Researcher: Which surface does this minibinder cover on its target, a HlyD family secretion protein from Betaproteobacteria?
Target: MQLSARNGHSKQESNRVKRIVLLTAAERFQLSGIGLTLAPDFPVQDGWKNLSEKVLVVAPGGSEFKAQAQLNMAHFNFGNTPTSAQRERTWRVVVSLVDVEKANVPIGSQILVSPETHRAVLGGGALDSDAV
Starting binder: MKKEEIFEEFKKIAKKEIKKFPEYSGKAYNPDGDGDSTYTELKNEKLAKKIAKKADKFLEKNKIKDFRIIIADYFNPKKKELLYVVRIEKIKQ

Modelled complex:
Amino acid sequence: MQLSARNGHSKQESNRVKRIVLLTAAERFQLSGIGLTLAPDFPVQDGWKNLSEKVLVVAPGGSEFKAQAQLNMAHFNFGNTPTSAQRERTWRVVVSLVDVEKANVPIGSQILVSPETHRAVLGGGALDSDAV
Amino acid sequence: MKKEEIFEEFKKIAKKEIKKFPEYSGKAYNPDGDGDSTYTELKNEKLAKKIAKKADKFLEKNKIKDFRIIIADYFNPKKKELLYVVRIEKIKQ
């Protein structure tokens, strides 16, 4: 009814920034100086560059807040006697929330990012395999 | 061995090695209560590798095949240095 009471194209809808779920938090690691670091991590796509973005965090109960996220490569290495399965994850893209406490991001919380970031992480431009 | 016993032995290994080189430890060890992992933060790669090696030997000695040791290196942008995390985690099927 009057949900769109504003005239013209200056409605909040013209400023809508779509956000897409990038991950659902399965594990949380509070890392000193890094932030609240979340699992799952992601494969590094060709041409990946570390980035920072304000993301939306949606808890399972529906509460929401914005947080600054760092999407950085991290190197995973196994100890001196690893199994062959443990060697598969050498470089990963990891999402960390800056200045966010673990209690504010329960297991099952969703992290929503811009479409551009979603594409960069998951390889929507994986169509870029033509360029590799 | 039960998961909690495995994590306690990992913590003992880490504590023993850190005690030899306390200036290289990070600020936190934090048993993550959400899941099947725990970890220790370190400021030194050599110490992290030593802890990981001893933890791997513990797993092998006790024939524990459903847990693994990972060293993860995270960049701290404020300090412009790496944080080395030694994590023990249950391997998911």

Modeller: It covers exposed strands and their loops, around target F29, L31, I34 and F76. All structures and outcomes here come from a prediction model, not from measurement. Each design is compared with the template, the best so far.

Researcher: What about F75H+L83D? Both binder strand residues graze target I34, and L83 also grazes L31 and S32.

Modeller: The design ranks lower. H75 brushes target N72, while D83 loses L31. Polar replacements may suit this greasy patch poorly.

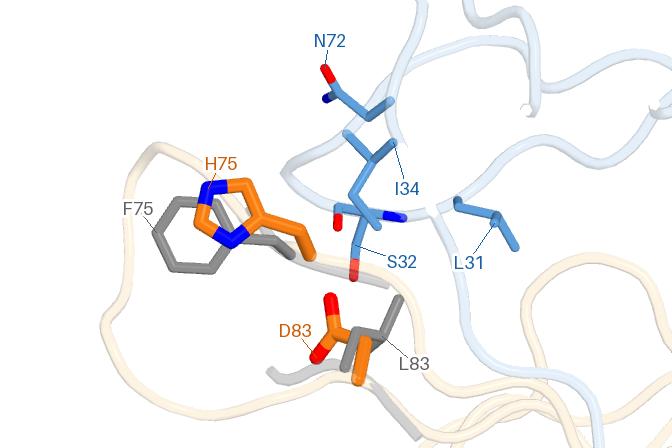
L83D+F75H near target L31, S32, I34 and N72, with old side chains gray, new ones orange and the target blue. Throughout, dashed lines are the polar contacts of just the one model drawn; some don't hold up in repeat predictions, and the text doesn't count them.

Researcher: And E41R+E60D? Binder strand residue E41 touches target L31 and hydrogen-bonds to S32; helical E60 has no steady partner.

Modeller: These are predicted to be very harmful. R41 keeps L31 but loses the S32 bonds, probably because arginine cannot replace a hydrogen-bond acceptor.

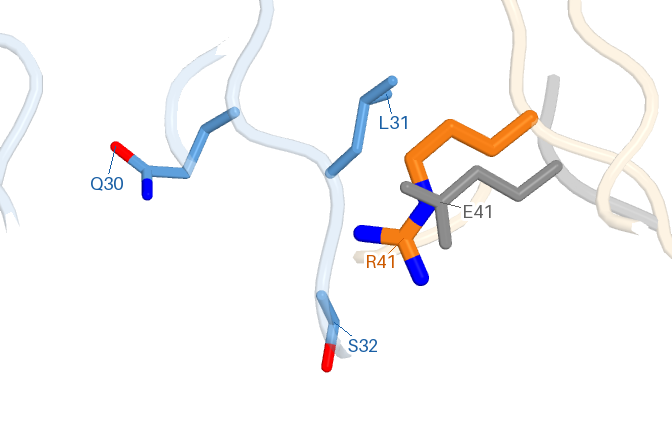
E41R beside target Q30, L31 and S32.

Researcher: Y39D+K92A? Binder Y39, on a strand, lies against target F29 and L31 and bonds to Q30's backbone. Loop residue K92 makes no lasting contact.

Modeller: It ranks far lower. D39 hardly reaches F29 or L31 and loses the bond. Removing the ring from this hydrophobic surface is the likely cost.

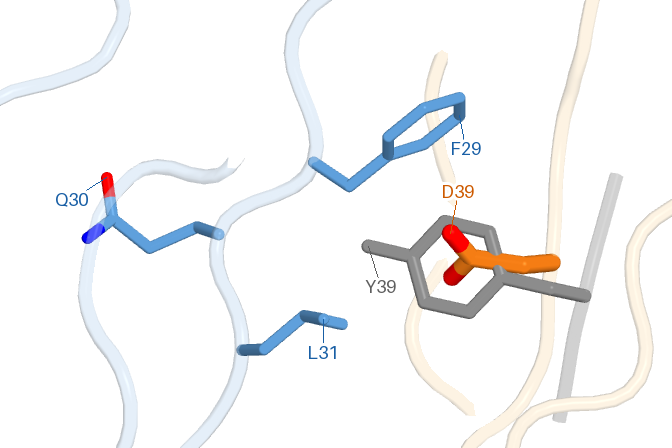
Y39D beside target F29, Q30 and L31.

Researcher: What of D34Y+I71W+F75R? Binder loop residue D34 forms salt bridges with target R28 and K102. Strand residue I71 pairs backbones with target N77, and F75 skims I34.

Modeller: The combination is predicted to be harmful. W71 adds packing against N77, but Y34 loses steady contact, and the missing salt bridges may outweigh that gain.

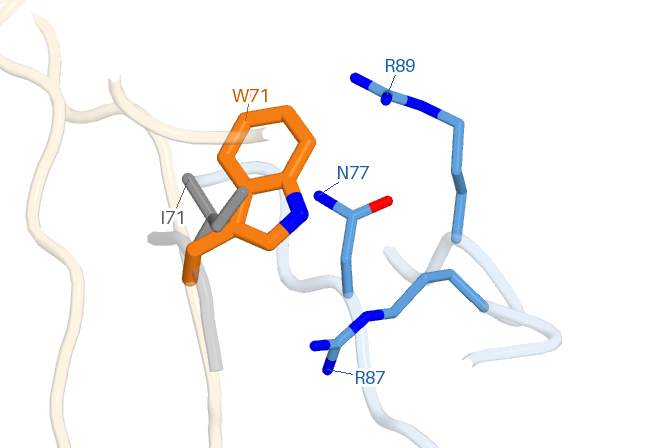
I71W with target N77, R87 and R89.

Researcher: G35V+I70V? Binder G35 is a loop residue without a steady partner; strand residue I70 rests on target F76 and F78.

Modeller: This ranks higher and becomes the template. V70 keeps both rings, while V35 touches target I107 and bonds to E27 through its backbone. The loop may be better anchored.

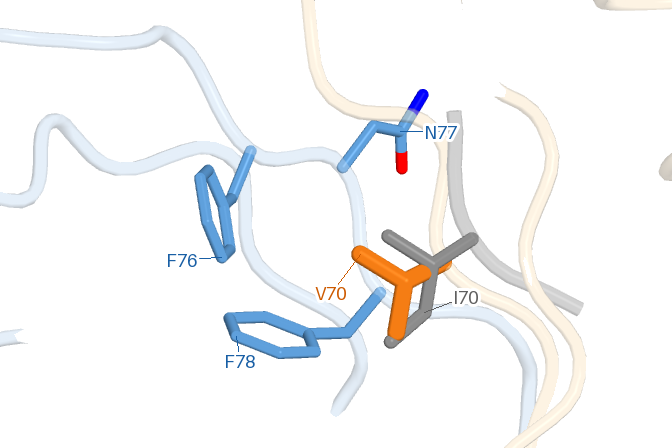
I70V with target F76, N77 and F78.

Researcher: How does A72P+N76H fare? On the binder's second strand, A72 meets target F76 and N76 meets G33.

Modeller: It ranks much lower. Both contacts survive, so they leave the drop unexplained.

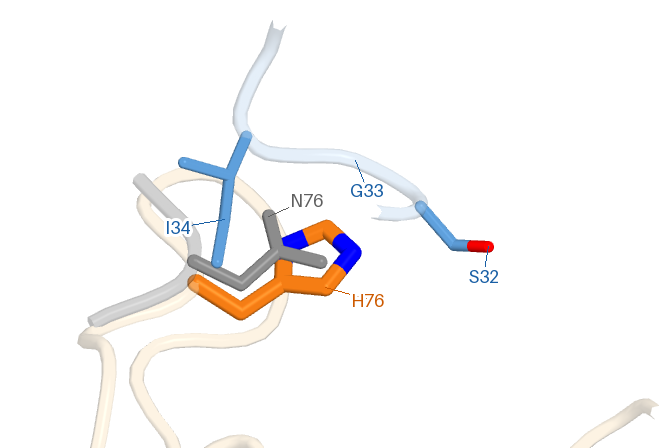
N76H beside target S32, G33 and I34.

Researcher: I69L+R87V? Binder I69 pairs backbones with target G79, and binder R87, on the third strand, leans on target F29.

Modeller: The pair is predicted to be strongly harmful. Both partners remain, so the cause is unclear.

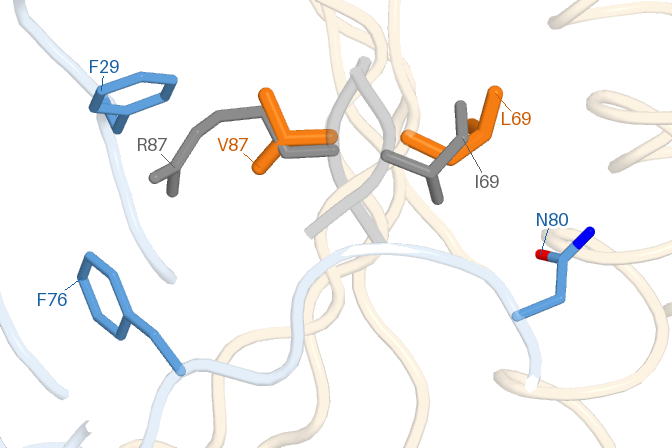
I69L+R87V with target F29, F76 and N80.

Researcher: And I69V+D73E? Like I69, binder D73 pairs backbones with the target, here at H75.

Modeller: These are predicted to be helpful and enter the template. Both pairings hold, V69's backbone bonds to target R87, and E73 packs against H75, perhaps thanks to its longer reach.

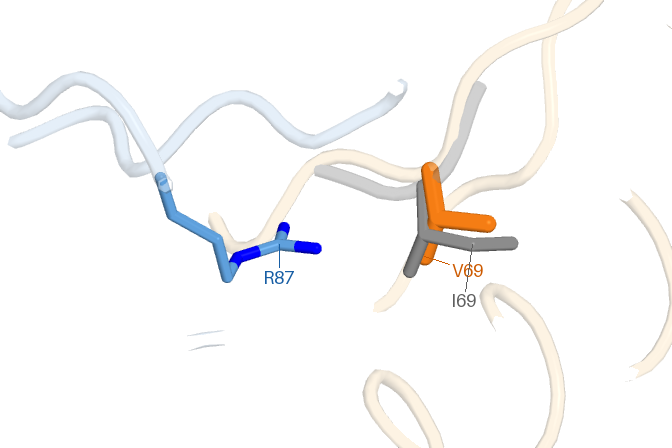
I69V beside target R87.

Researcher: N30S+I71L? Binder N30, in a loop, grazes target Q30. I71 now packs against target N77 besides pairing with it.

Modeller: The result ranks far lower. S30 loses contact, L71 keeps only the pairing, and V69's bond to target R87 disappears. Isoleucine, branched next to the backbone, may suit this strand better.

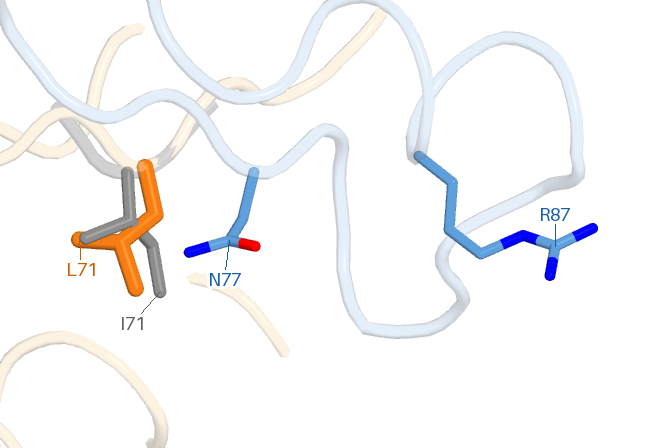
I71L with target N77 and R87.

Researcher: What about A72W+E73S, where binder A72 touches target F76 and E73 holds H75?

Modeller: It ranks lower. W72 adds target L31 and A74, but S73 loses the pairing and binder Y74 leaves target A74 and V94. The large ring may crowd its neighbours.

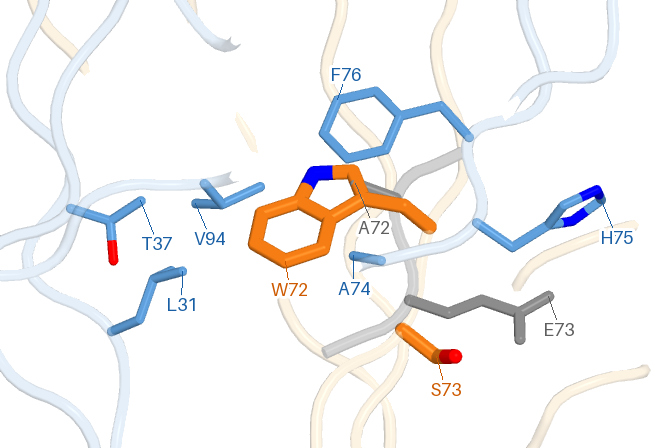
A72W+E73S among target L31, T37, A74, H75, F76 and V94.

Researcher: D34E+D56E? Binder D34 holds target R28 by a salt bridge and a bond to its backbone; helical D56 bridges to target R87.

Modeller: Lengthening both is predicted to be harmful. E34 keeps only its salt bridge, and E56 loses its own. Reach appears to matter alongside charge.

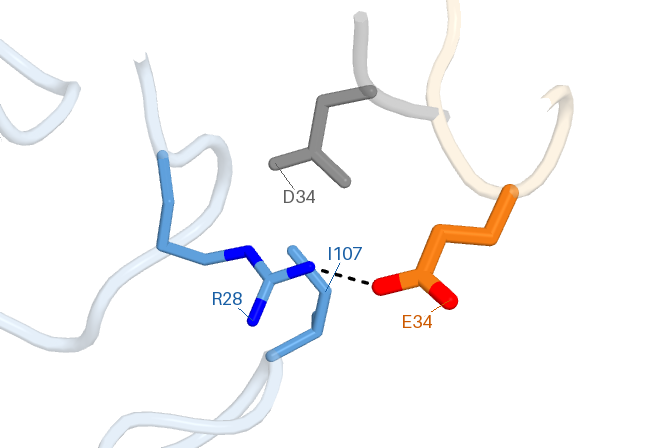
D34E with target R28 and I107, the old binder laid onto the new pose.

Researcher: Y29D+A72P+K79E? Binder loop residues Y29 and K79 lack steady partners, and A72 sits on target F76.

Modeller: This ranks higher and is the new template. P72 keeps F76; D29 and E79 still lack steady partners. Binder K27, S37 and E45 gain bonds to target Q30, E27 and N77, respectively, though the G79 pairing and D56's bridge go. No edit earns sole credit, but proline's tolerance here casts suspicion on N76H earlier.

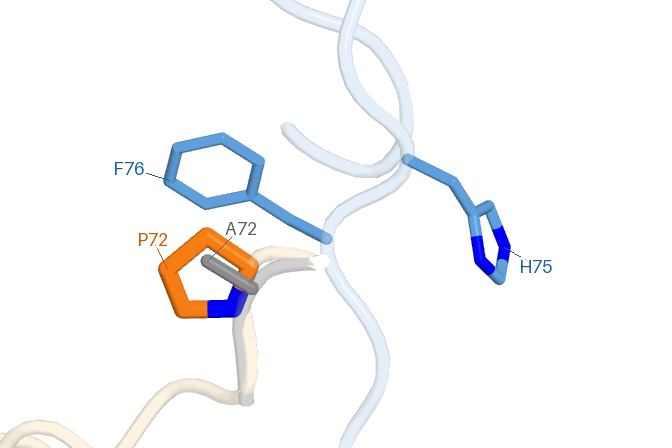
A72P beside target H75 and F76.

Researcher: A52R+I71L+F75V? Helical binder A52 skims target G79, I71 lies against N77 and F78, and F75 grazes I34.

Modeller: They are predicted to be very harmful. R52 gains bonds to N77 and V75 still grazes I34, but L71 loses F78, which may again reflect a need for isoleucine's shape.

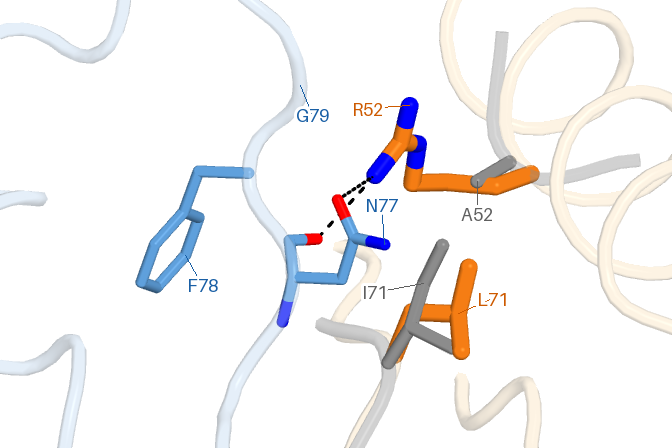
I71L+A52R with target N77, F78 and G79.

Researcher: V35G+Y74F? Binder V35 contacts target E27 and I107, while strand residue Y74 nestles among target L31, I34, T37 and A74.

Modeller: The design ranks lower. F74 keeps those partners and adds V94, but G35 loses I107 and the E27 bond, and nearby bonds vanish. Glycine probably loosens the loop.

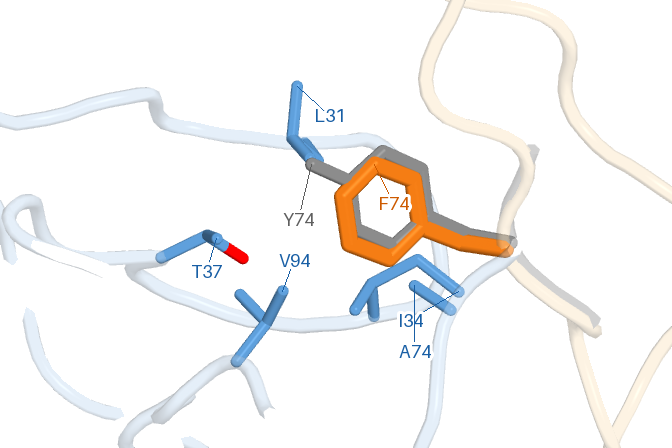
Y74F among target L31, I34, T37, A74 and V94.

Researcher: S37H+I71T? Binder strand residue S37 hydrogen-bonds to target E27, and I71 holds N77 and F78.

Modeller: It ranks far lower, and the binder shifts. H37 merely touches E27, while T71 trades its partners for a bond to target R87. Weakening two anchors plausibly lets the pose slip.

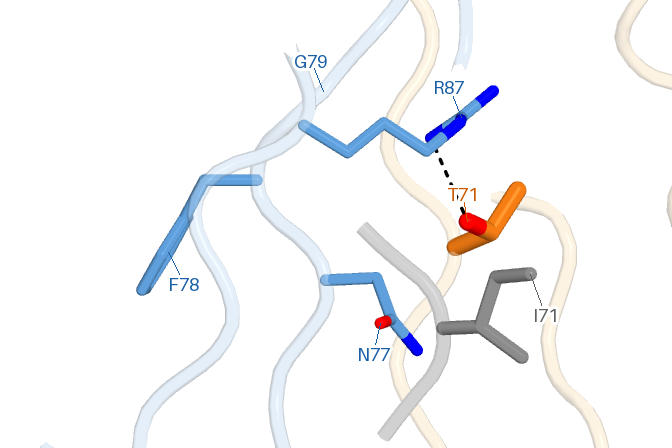
I71T with target N77, F78, G79 and R87.

Researcher: And D56A+I71V+L83F? Binder D56 now skims target G79 and N80, I71 touches N77 and F78, and L83 grazes L31, S32 and I34.

Modeller: These are predicted to be strongly harmful. F83 packs against I34, but A56 loses contact, V71 loses F78, and bonds from binder K27, S37 and E45 disappear. Valine may be too short here.

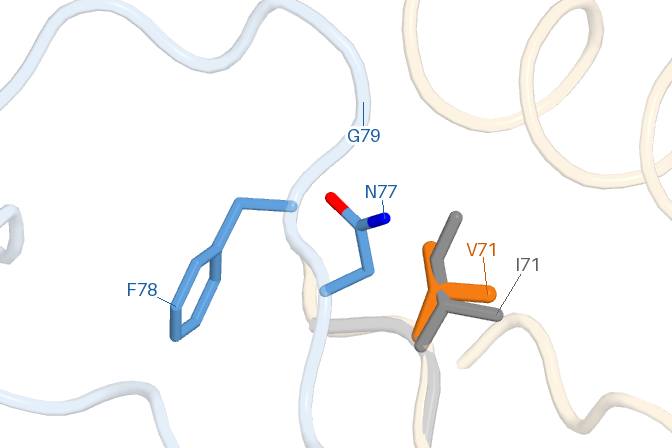
I71V with target N77, F78 and G79.

Researcher: Which design is best overall?

Modeller: The one carrying Y29D+G35V+I69V+I70V+A72P+D73E+K79E. It ranks far higher than the start, with a confidently predicted interface.
Final binder: MKKEEIFEEFKKIAKKEIKKFPEYSGKADNPDGDVDSTYTELKNEKLAKKIAKKADKFLEKNKIKDFRVVIPEYFNPKEKELLYVVRIEKIKQ

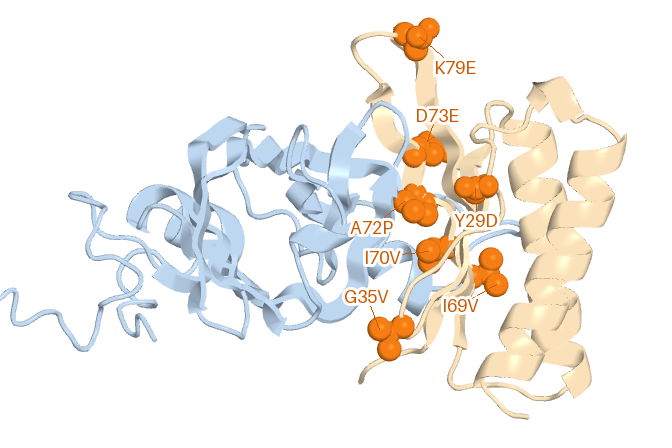
The final complex, target pale blue and binder pale orange, with changed side chains as orange spheres.

Researcher: What does this target want from a binder?

Modeller: The predictions favor a strand pairing with target H75 and N77 through binder E73 and I71, flanked by compact V70 and P72 on target F76. They favor aromatic rings at binder 39 and 74 over the hydrophobic patch around target L31. The polar anchors are a short acid at binder 34 for target R28 and K102, glutamate at 41 for target S32, and serine at 37 for target E27, with V35 supporting the loop.

They disfavor charge reversal at binder 41, a small acid at 39, glycine at 35, and replacing D34 or I71. Because edits always come in groups, these preferences remain inferences.